Substitutions in a nanobody directed against EthD

The target is the ethyl tert-butyl ether degradation protein EthD from Spongiibacteraceae.

Target sequence: MIKVSLMYPYSPDGKFDHEYYKNRHLPLIQEKMGRSCLKYTIDRGVCGDAPNTNPLYIACCHIYSDSIESFYAGFGPRRREIIADVIHYTNISPQMQISDVV

Starting nanobody, numbered sequentially along the chain: QVQLVESGGGLVRTGGSLRLSCAASGSVDGNFNWKWYRQAPGLQREWIATIGIFDSVSYASSVEGRFTGSRENEETVYLYLNNLEPEDTAVYYCEVIDPATRRSYWGQGTQVTVSS

The two are predicted to dock like this:
């Protein structure tokens, strides 16, 4: 099993609509990817590694798939539709990493 | 089964600008990774930029702040070359990679020449 992490860096000027992300964008991803998205999780950033600091990421999501091949099979054909929705919740470019779940 | 064509190269004076294009034909989808490279005479091919599937772009330090990559659509990417210097003279290549198979496809390149 792998996960694809999308992490939105904190910025003083960044806009992020957490309610849209949770209630509209991630459900859209699940709908478009179908069986290739086994589950997802969503994080709202709280703080860094010291109290009263800004988080490194204002928000993250993690999309779980059976394999890298399964993720690409679900995502690639629907990429345009998924990416077109991003402007509705953020102006931040995410960082992405694919990881094995060990 | 994927063919790439670079275009937009040419002769330009120091401080000038160009826009390079890379267009794919064949079976290219949203998963394909797009990279730009250049090769000056007598030197090894140098990686310049990667355009990710979420439209983020990473750059080599030699061009960061001067060059800008972007995706037009699933079949076309651009590289904007600004504040060109004679050291930027090279043949510029695009590469597209199918990350599921790790198969690479290359164009034939477009020449950029920067005069003083």
């Amino acid at each position: 099993m792998i996960k694809v992490s999308l992490m939105y860096p904190y910025s003083p000027d960044g806009k992020f609509d957490h309610e849209y992300y949770k209630n509209r964008h991630l459900p859209l991803i699940q709908e478009k990817m179908g069986r290739s998205c086994l589950k997802y999780t969503i994080d709202r950033g709280v703080c860094g590694d010291a109290p009263n600091t800004n988080p490194l990421y204002i928000a993250c999501c993690h999309i779980y798939s059976d394999s890298i091949e399964s993720f690409y099979a679900g995502f690639g054909p629907r990429r345009r539709e998924i990416i077109a929705d991003v402007i509705h919740y953020t102006n931040i470019s995410p960082q992405m990493q694919i990881s094995d779940v060990v | 089964q994927v063919q790439l064509v670079e275009s937009g190269g040419g002769l330009v004076r120091t401080g000038g600008s160009l826009r390079l294009s890379c267009a794919a034909s064949g079976s290219v989808d949203g998963n394909f990774n797009w990279k730009w490279y250049r090769q000056a005479p007598g030197l090894q091919r140098e990686w310049i930029a990667t355009i990710g599937i979420f439209d983020s772009v990473s750059y080599a330090s030699s061009v960061e702040g001067r060059f800008t990559g972007s995706r037009e659509n699933e079949e076309t990417v651009y590289l904007y070359l600004n504040n060109l210097e004679p050291e930027d003279t090279a043949v510029y290549y695009c590469e597209v990679i199918d990350p599921a198979t790790r198969r690479s496809y290359w164009g034939q390149g477009t020449q950029v020449t920067v005069s003083s």

All structures and outcomes described here come from computation, and none has been measured.

The first trial changes Ile53 to Tyr, Phe54 to Gly and Ser56 to Asp in the nanobody's CDR2, and is predicted to destabilize the complex greatly. In the starting design, Ile53 rests against the target's Phe75 and Met96, Phe54 lies among its Leu6, Phe75, Ile83 and Met96, and Ser56 grazes its Pro94. The variant cannot be placed reliably on the target. Losing the Phe54 side chain from a hydrophobic patch is a plausible cause, but the substitutions cannot be judged separately.

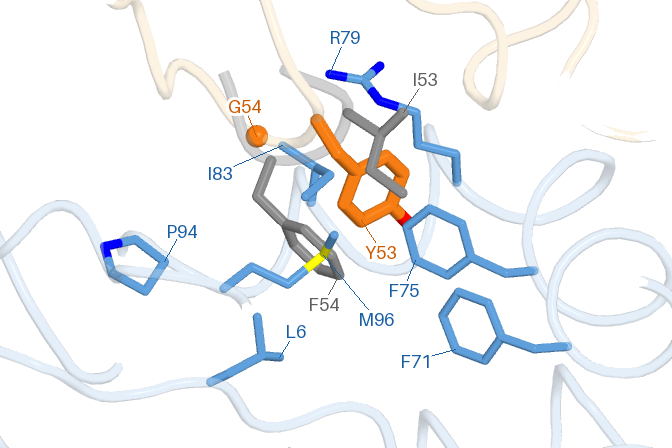
Ile53 to Tyr and Phe54 to Gly, overlaid on the earlier pose near the target's Leu6, Phe75, Ile83 and Met96, with old side chains gray, new ones orange and target residues blue. The close-ups each come from a single predicted structure, whose polar contacts are dashed; the discussion ignores those that don't recur across predictions.

Changing Pro99 to Asn in CDR3 is predicted to stabilize the complex, and the variant becomes the current lead. Both side chains lie against the target's Tyr72. The new contact appears in CDR1, where the nanobody's Gly30 forms a backbone-to-backbone hydrogen bond with the target's Gly76. Removing the constraint of the proline ring may let the loops settle differently.

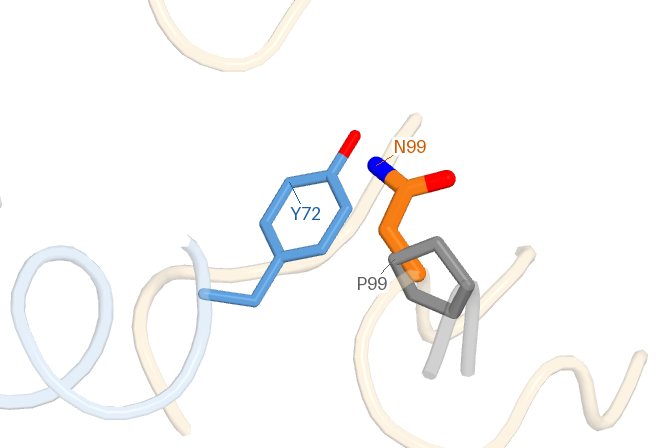
Pro99 to Asn beside the target's Tyr72.

With Ile53 changed to Val, predicted stability is about the same, and the current lead is retained. Valine keeps the contact with the target's Phe75 and the backbone hydrogen bond to its Arg79, but no longer reaches Met96. A slightly shorter branched, nonpolar side chain appears to suffice.

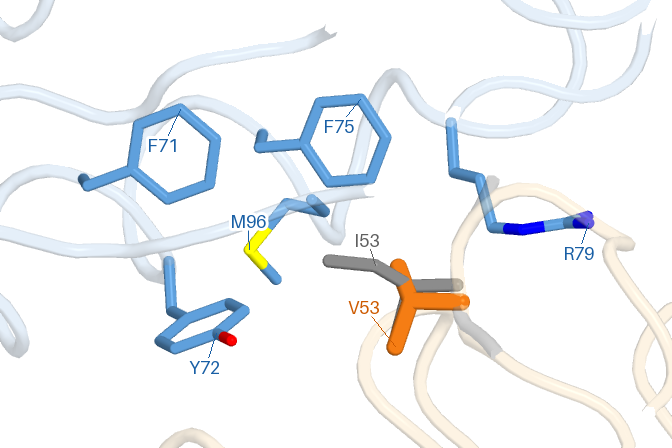
Ile53 to Val near the target's Phe75, Arg79 and Met96.

Replacing Asn99 with His is predicted to destabilize the complex. Histidine sits against the target's Tyr72 just as asparagine does, so the contacts do not explain the difference. Its larger ring may be harder to accommodate.

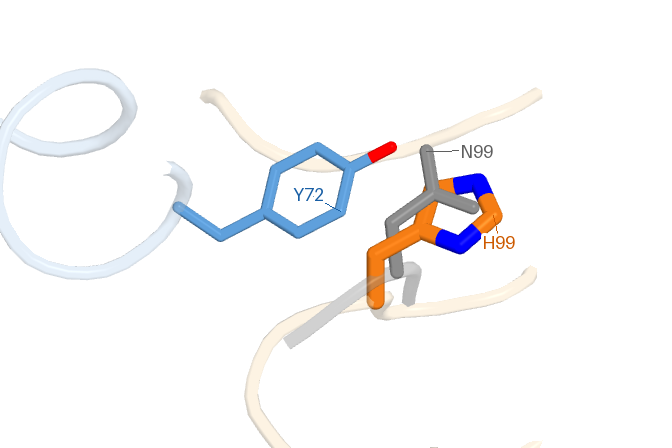
Asn99 to His beside the target's Tyr72.

The neighbouring CDR3 substitution, Ala100 to Val, is predicted to leave stability essentially unchanged and is not kept. Alanine only brushes the target's Tyr72, whereas valine makes fuller contact with it. Additional nonpolar contact here evidently need not bring a predicted gain.

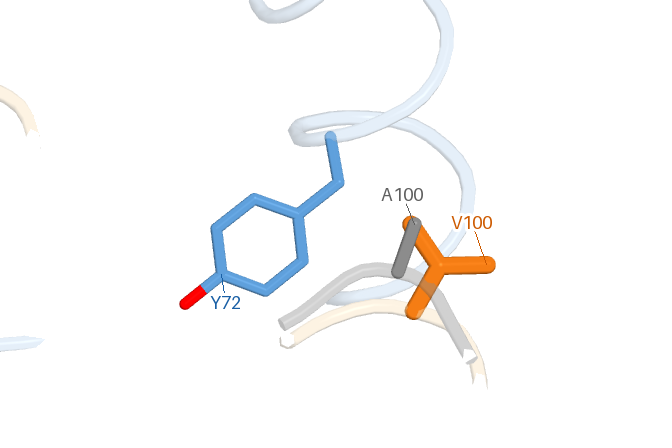
Ala100 to Val beside the target's Tyr72.

The next trial combines Gly30 to Arg and Asn31 to Leu in CDR1 with Ile53 to Val, and a large destabilization is predicted. In the current lead, Asn31 touches the target's Tyr72 and hydrogen-bonds to the backbone of Tyr72 and Gly76, while Gly30 also bonds to Gly76. Neither replacement holds a steady contact, and the nanobody's Phe32 meets those target residues instead. Since Val53 is tolerated alone, the CDR1 pair is the likelier cause.

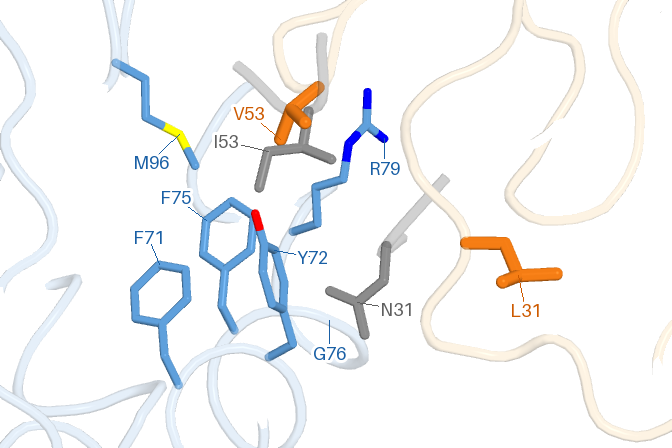
Ile53 to Val and Asn31 to Leu near the target's Tyr72, Phe75, Gly76 and Arg79.

On its own, Gly30 to Leu is predicted to destabilize the complex. The backbone hydrogen bond to the target's Gly76 disappears, and leucine offers only a glancing contact with its Arg79. Glycine, being small and flexible, probably lets the loop approach the target helix more closely than a bulky residue can.

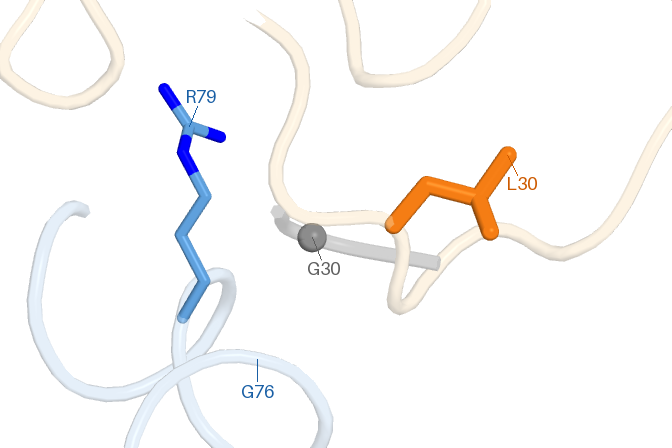
Gly30 to Leu near the target's Gly76 and Arg79.

For Asn99 to Ala, the prediction is of no appreciable change, and asparagine stays. Alanine still meets the target's Tyr72, and the nanobody's Ala100 joins it there, while the hydrogen bond from Gly30 to the target's Gly76 is lost. Neither that bond nor the amide at position 99 therefore seems indispensable.

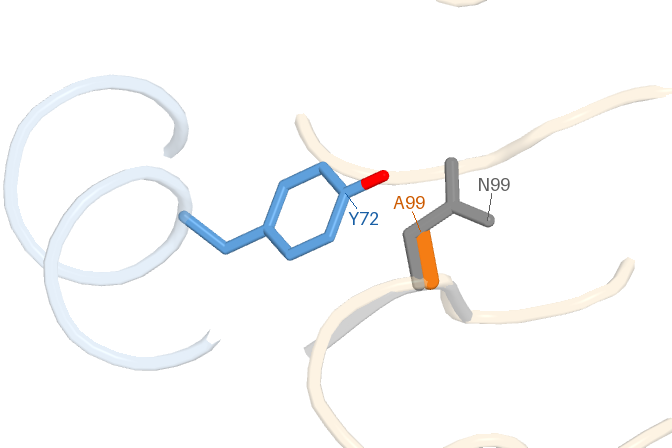
Asn99 to Ala beside the target's Tyr72.

Together, Phe54 to Tyr, Asn99 to Lys and Arg102 to Tyr are predicted to destabilize the complex. Tyr54 keeps the contacts with the target's Leu6, Phe75 and Ile83 but trades Met96 for Pro94. In CDR3, Lys99 and Ala100 lie against the target's Tyr72, and position 102 only skims its Ile68, as before. A hydroxyl in a hydrophobic site or a long side chain at 99 could each be costly, and the trial does not distinguish them.

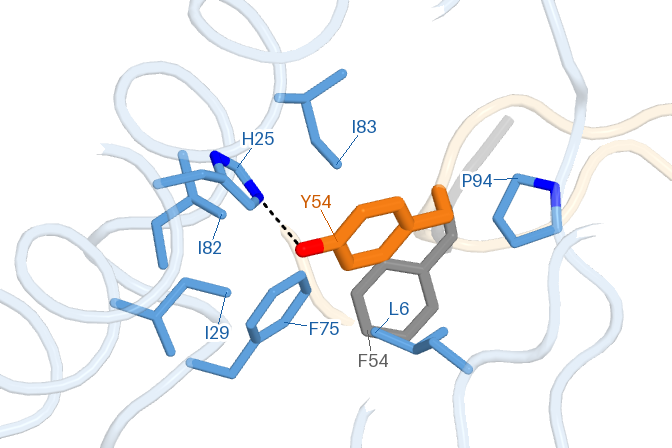
Phe54 to Tyr among the target's Leu6, Phe75, Ile83 and Pro94.

Changing Asn31 to Glu, Ile53 to Thr and Phe54 to Glu at once is predicted to destabilize the complex severely. No dependable binding arrangement emerges, so new contacts cannot be described. The variant removes the Asn31 amide that bonds to the target's backbone and puts polar or charged groups where Ile53 and Phe54 cover hydrophobic surface. Any of these could contribute.

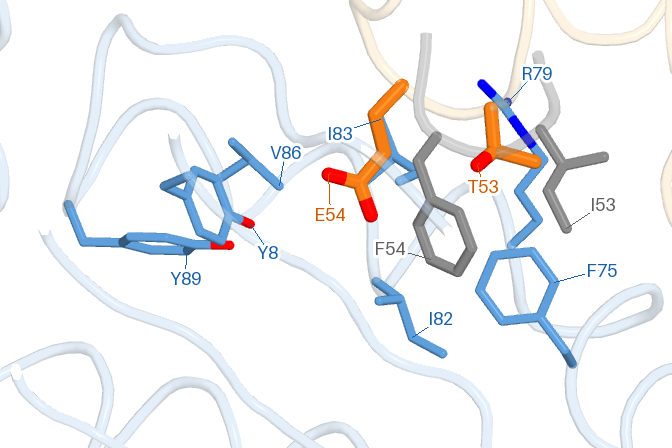
Phe54 to Glu and Ile53 to Thr, superimposed on the earlier pose near the target's Phe75, Arg79 and Ile83.

A single substitution, Ile53 to Asn, is predicted to destabilize the complex. Asparagine retains the contact with the target's Phe75 and the backbone hydrogen bond to its Arg79, and loses Met96. Valine has the same contacts without the penalty, which suggests that the cost lies in placing a polar amide against a nonpolar surface.

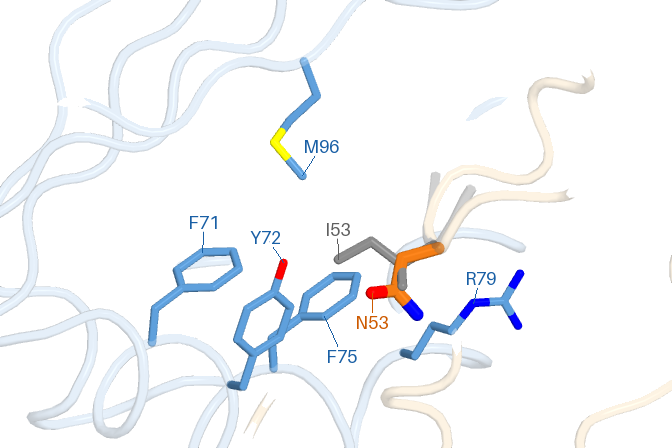
Ile53 to Asn near the target's Phe75, Arg79 and Met96.

Phe54 to Val is predicted to stabilize the complex, and this variant takes over as the current lead. Valine keeps the target's Leu6, Ile83 and Met96, gives up Phe75 and gains Pro94. Elsewhere, the nanobody's Ala100 comes against the target's Tyr72, and the Gly30 hydrogen bond is lost. The hydrophobic site apparently needs no aromatic ring, and a compact side chain may fit it more easily.

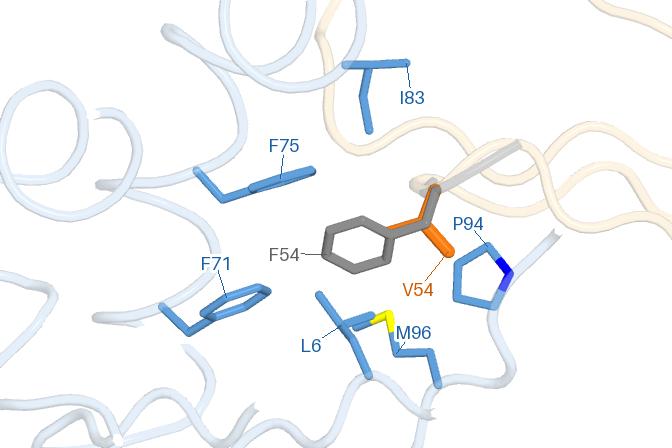
Phe54 to Val among the target's Leu6, Phe75, Ile83, Pro94 and Met96.

When Asn31 is changed to Tyr, the complex is predicted to be much less stable. Tyrosine touches the target's Gly76 but loses the contact with Tyr72 and the hydrogen bonds to the backbone of both. The nanobody's Ile53 now meets the target's Tyr72 and Arg79, while Ala100 leaves Tyr72. These shifts suggest that the rigid ring disturbs the seating of the loops without compensating for the lost bonds.

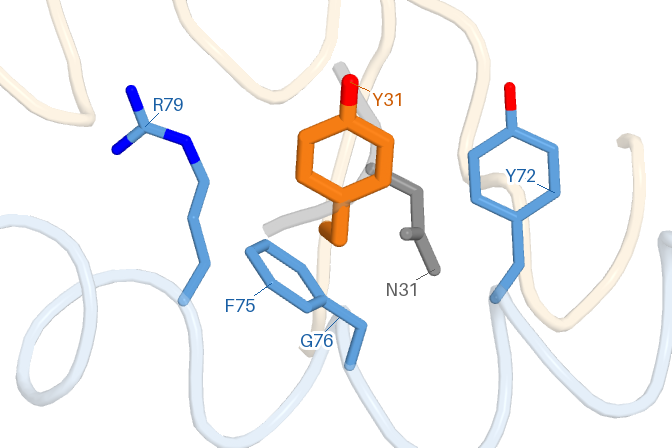
Asn31 to Tyr near the target's Tyr72, Phe75, Gly76 and Arg79.

Substituting Gly52 with Asn in CDR2 is predicted to stabilize the complex, and the substitution is carried forward. Neither residue makes a lasting contact with the target, and the only difference at the interface is that the nanobody's Val54 parts from the target's Pro94. The contacts do not account for the gain, which may arise from the shape or flexibility of the loop.

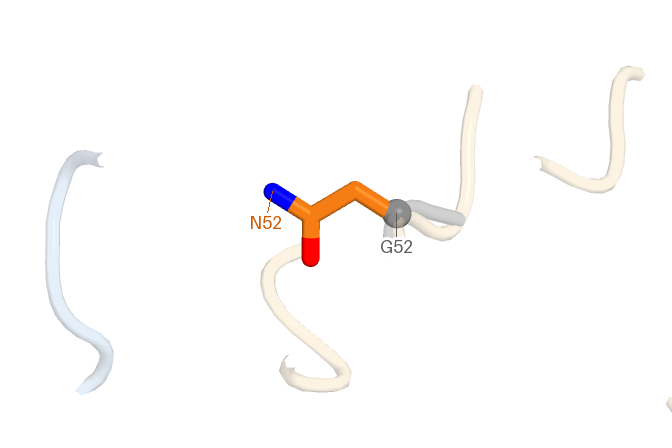
Gly52 to Asn, with no target residue near enough to be drawn.

The combination of Asn31 to Arg, Ile53 to Val and Arg102 to Gly is predicted to stabilize the complex and becomes the current lead. Arg31 lies against the target's Tyr72 without asparagine's hydrogen bonds. Val53 reaches the target's Tyr72 as well as Phe75 and Met96, keeping the backbone bond to Arg79, and position 102 has no steady contact before or after. The nanobody's Asp29 now meets the target's Gly76 and Pro77, Gly30 regains its bond to Gly76, and Ala100 leaves Tyr72. A closer fit of CDR1 may explain the gain, though no single substitution can be credited.

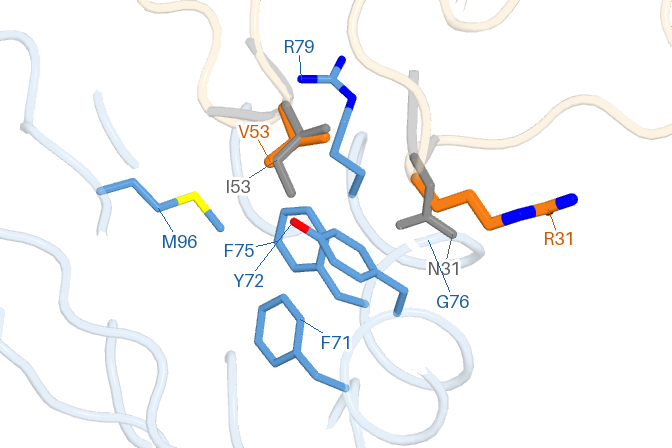
Ile53 to Val and Asn31 to Arg near the target's Tyr72, Phe75, Gly76 and Met96.

A large destabilization is predicted when Asp29 to Met, Arg31 to Glu and Ala100 to Tyr are made together. Met29 loses the contacts with the target's Gly76 and Pro77, while Glu31 remains against its Tyr72. Where Ala100 simply touches the target's Glu69, Tyr100 hydrogen-bonds to it and also covers Tyr72 and Ala73. The nanobody's Val54 shifts from the target's Pro94 to Met96. Loosening CDR1, or reversing the charge at 31 near Glu69, may outweigh the added CDR3 contacts, but the effects are not separated.

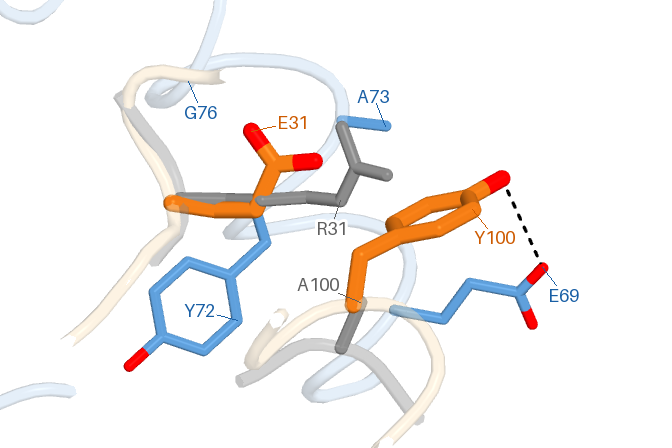
Ala100 to Tyr and Arg31 to Glu near the target's Glu69, Tyr72, Ala73 and Gly76.

In this new background, Ala100 to Val is predicted to be roughly neutral and is not adopted. Valine keeps the contact with the target's Glu69 and adds Tyr72, to which the nanobody's Asn99 now forms a hydrogen bond. Meanwhile, its Asp29 loses the target's Pro77. As before, extra contact at position 100 yields no clear predicted benefit.

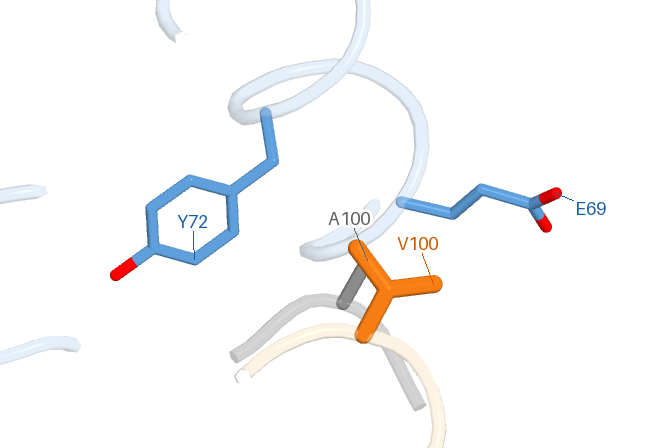
Ala100 to Val near the target's Glu69 and Tyr72.

Changing Val53 to Ser is predicted to destabilize the complex substantially. Valine sits firmly against the target's Tyr72, Phe75 and Met96, whereas serine makes only marginal contacts and lacks the backbone hydrogen bond to Arg79. The nanobody's Asp29 also loses the target's Pro77, and Val54 exchanges Pro94 for Met96. Serine is probably too small and polar to fill this site.

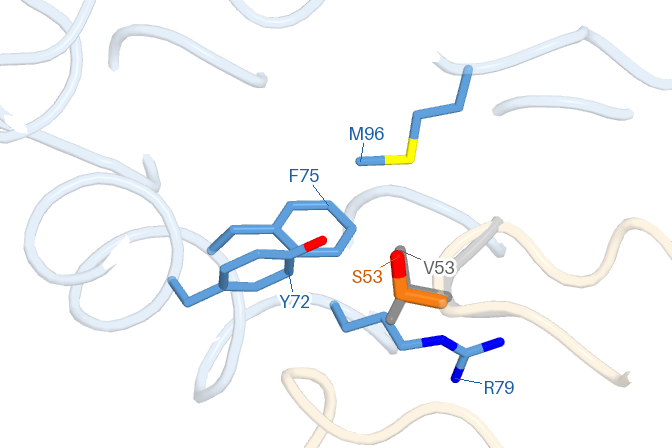
Val53 to Ser near the target's Tyr72, Phe75, Arg79 and Met96.

The best design overall carries Asn31 to Arg, Gly52 to Asn, Ile53 to Val, Phe54 to Val, Pro99 to Asn and Arg102 to Gly. It is predicted to form a far more stable complex than the starting nanobody, with a confidently modelled interface.

Final sequence: QVQLVESGGGLVRTGGSLRLSCAASGSVDGRFNWKWYRQAPGLQREWIATINVVDSVSYASSVEGRFTGSRENEETVYLYLNNLEPEDTAVYYCEVIDNATGRSYWGQGTQVTVSS

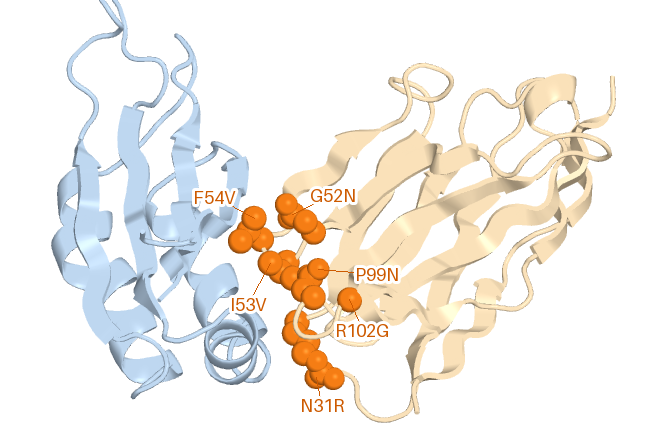
The final complex, with the target pale blue, the nanobody pale orange and the side chains that differ from the start shown as orange spheres.

For this target, the predictions favor compact hydrophobic side chains in CDR2. Position 53 suits valine or isoleucine against the target's Phe75 and its neighbours Tyr72 and Met96, and position 54 favors valine over phenylalanine near the target's Leu6, Ile83 and Pro94. Asparagine is preferred to glycine at 52, apparently for indirect reasons. Around this core, the nanobody's Asp55 and framework Glu74 form salt bridges with the target's Arg79, which is also close to the like charge of the nanobody's Arg71, and Ser56 bonds to the backbone of the target's Pro94. None of these outer positions is tested alone.

Along the target helix, the predictions favor glycine at nanobody position 30, opposite the target's Gly76, and asparagine or, in the final combination, arginine at 31, against its Tyr72. Asparagine or alanine suits position 99, and valine offers no advantage over alanine at 100. The substitutions to avoid, by these predictions, are polar residues such as serine or asparagine at 53, leucine at 30, tyrosine at 31 and histidine at 99. Glutamate at 31 or 54 and glycine at 54 also warrant caution, although they appear only in combinations.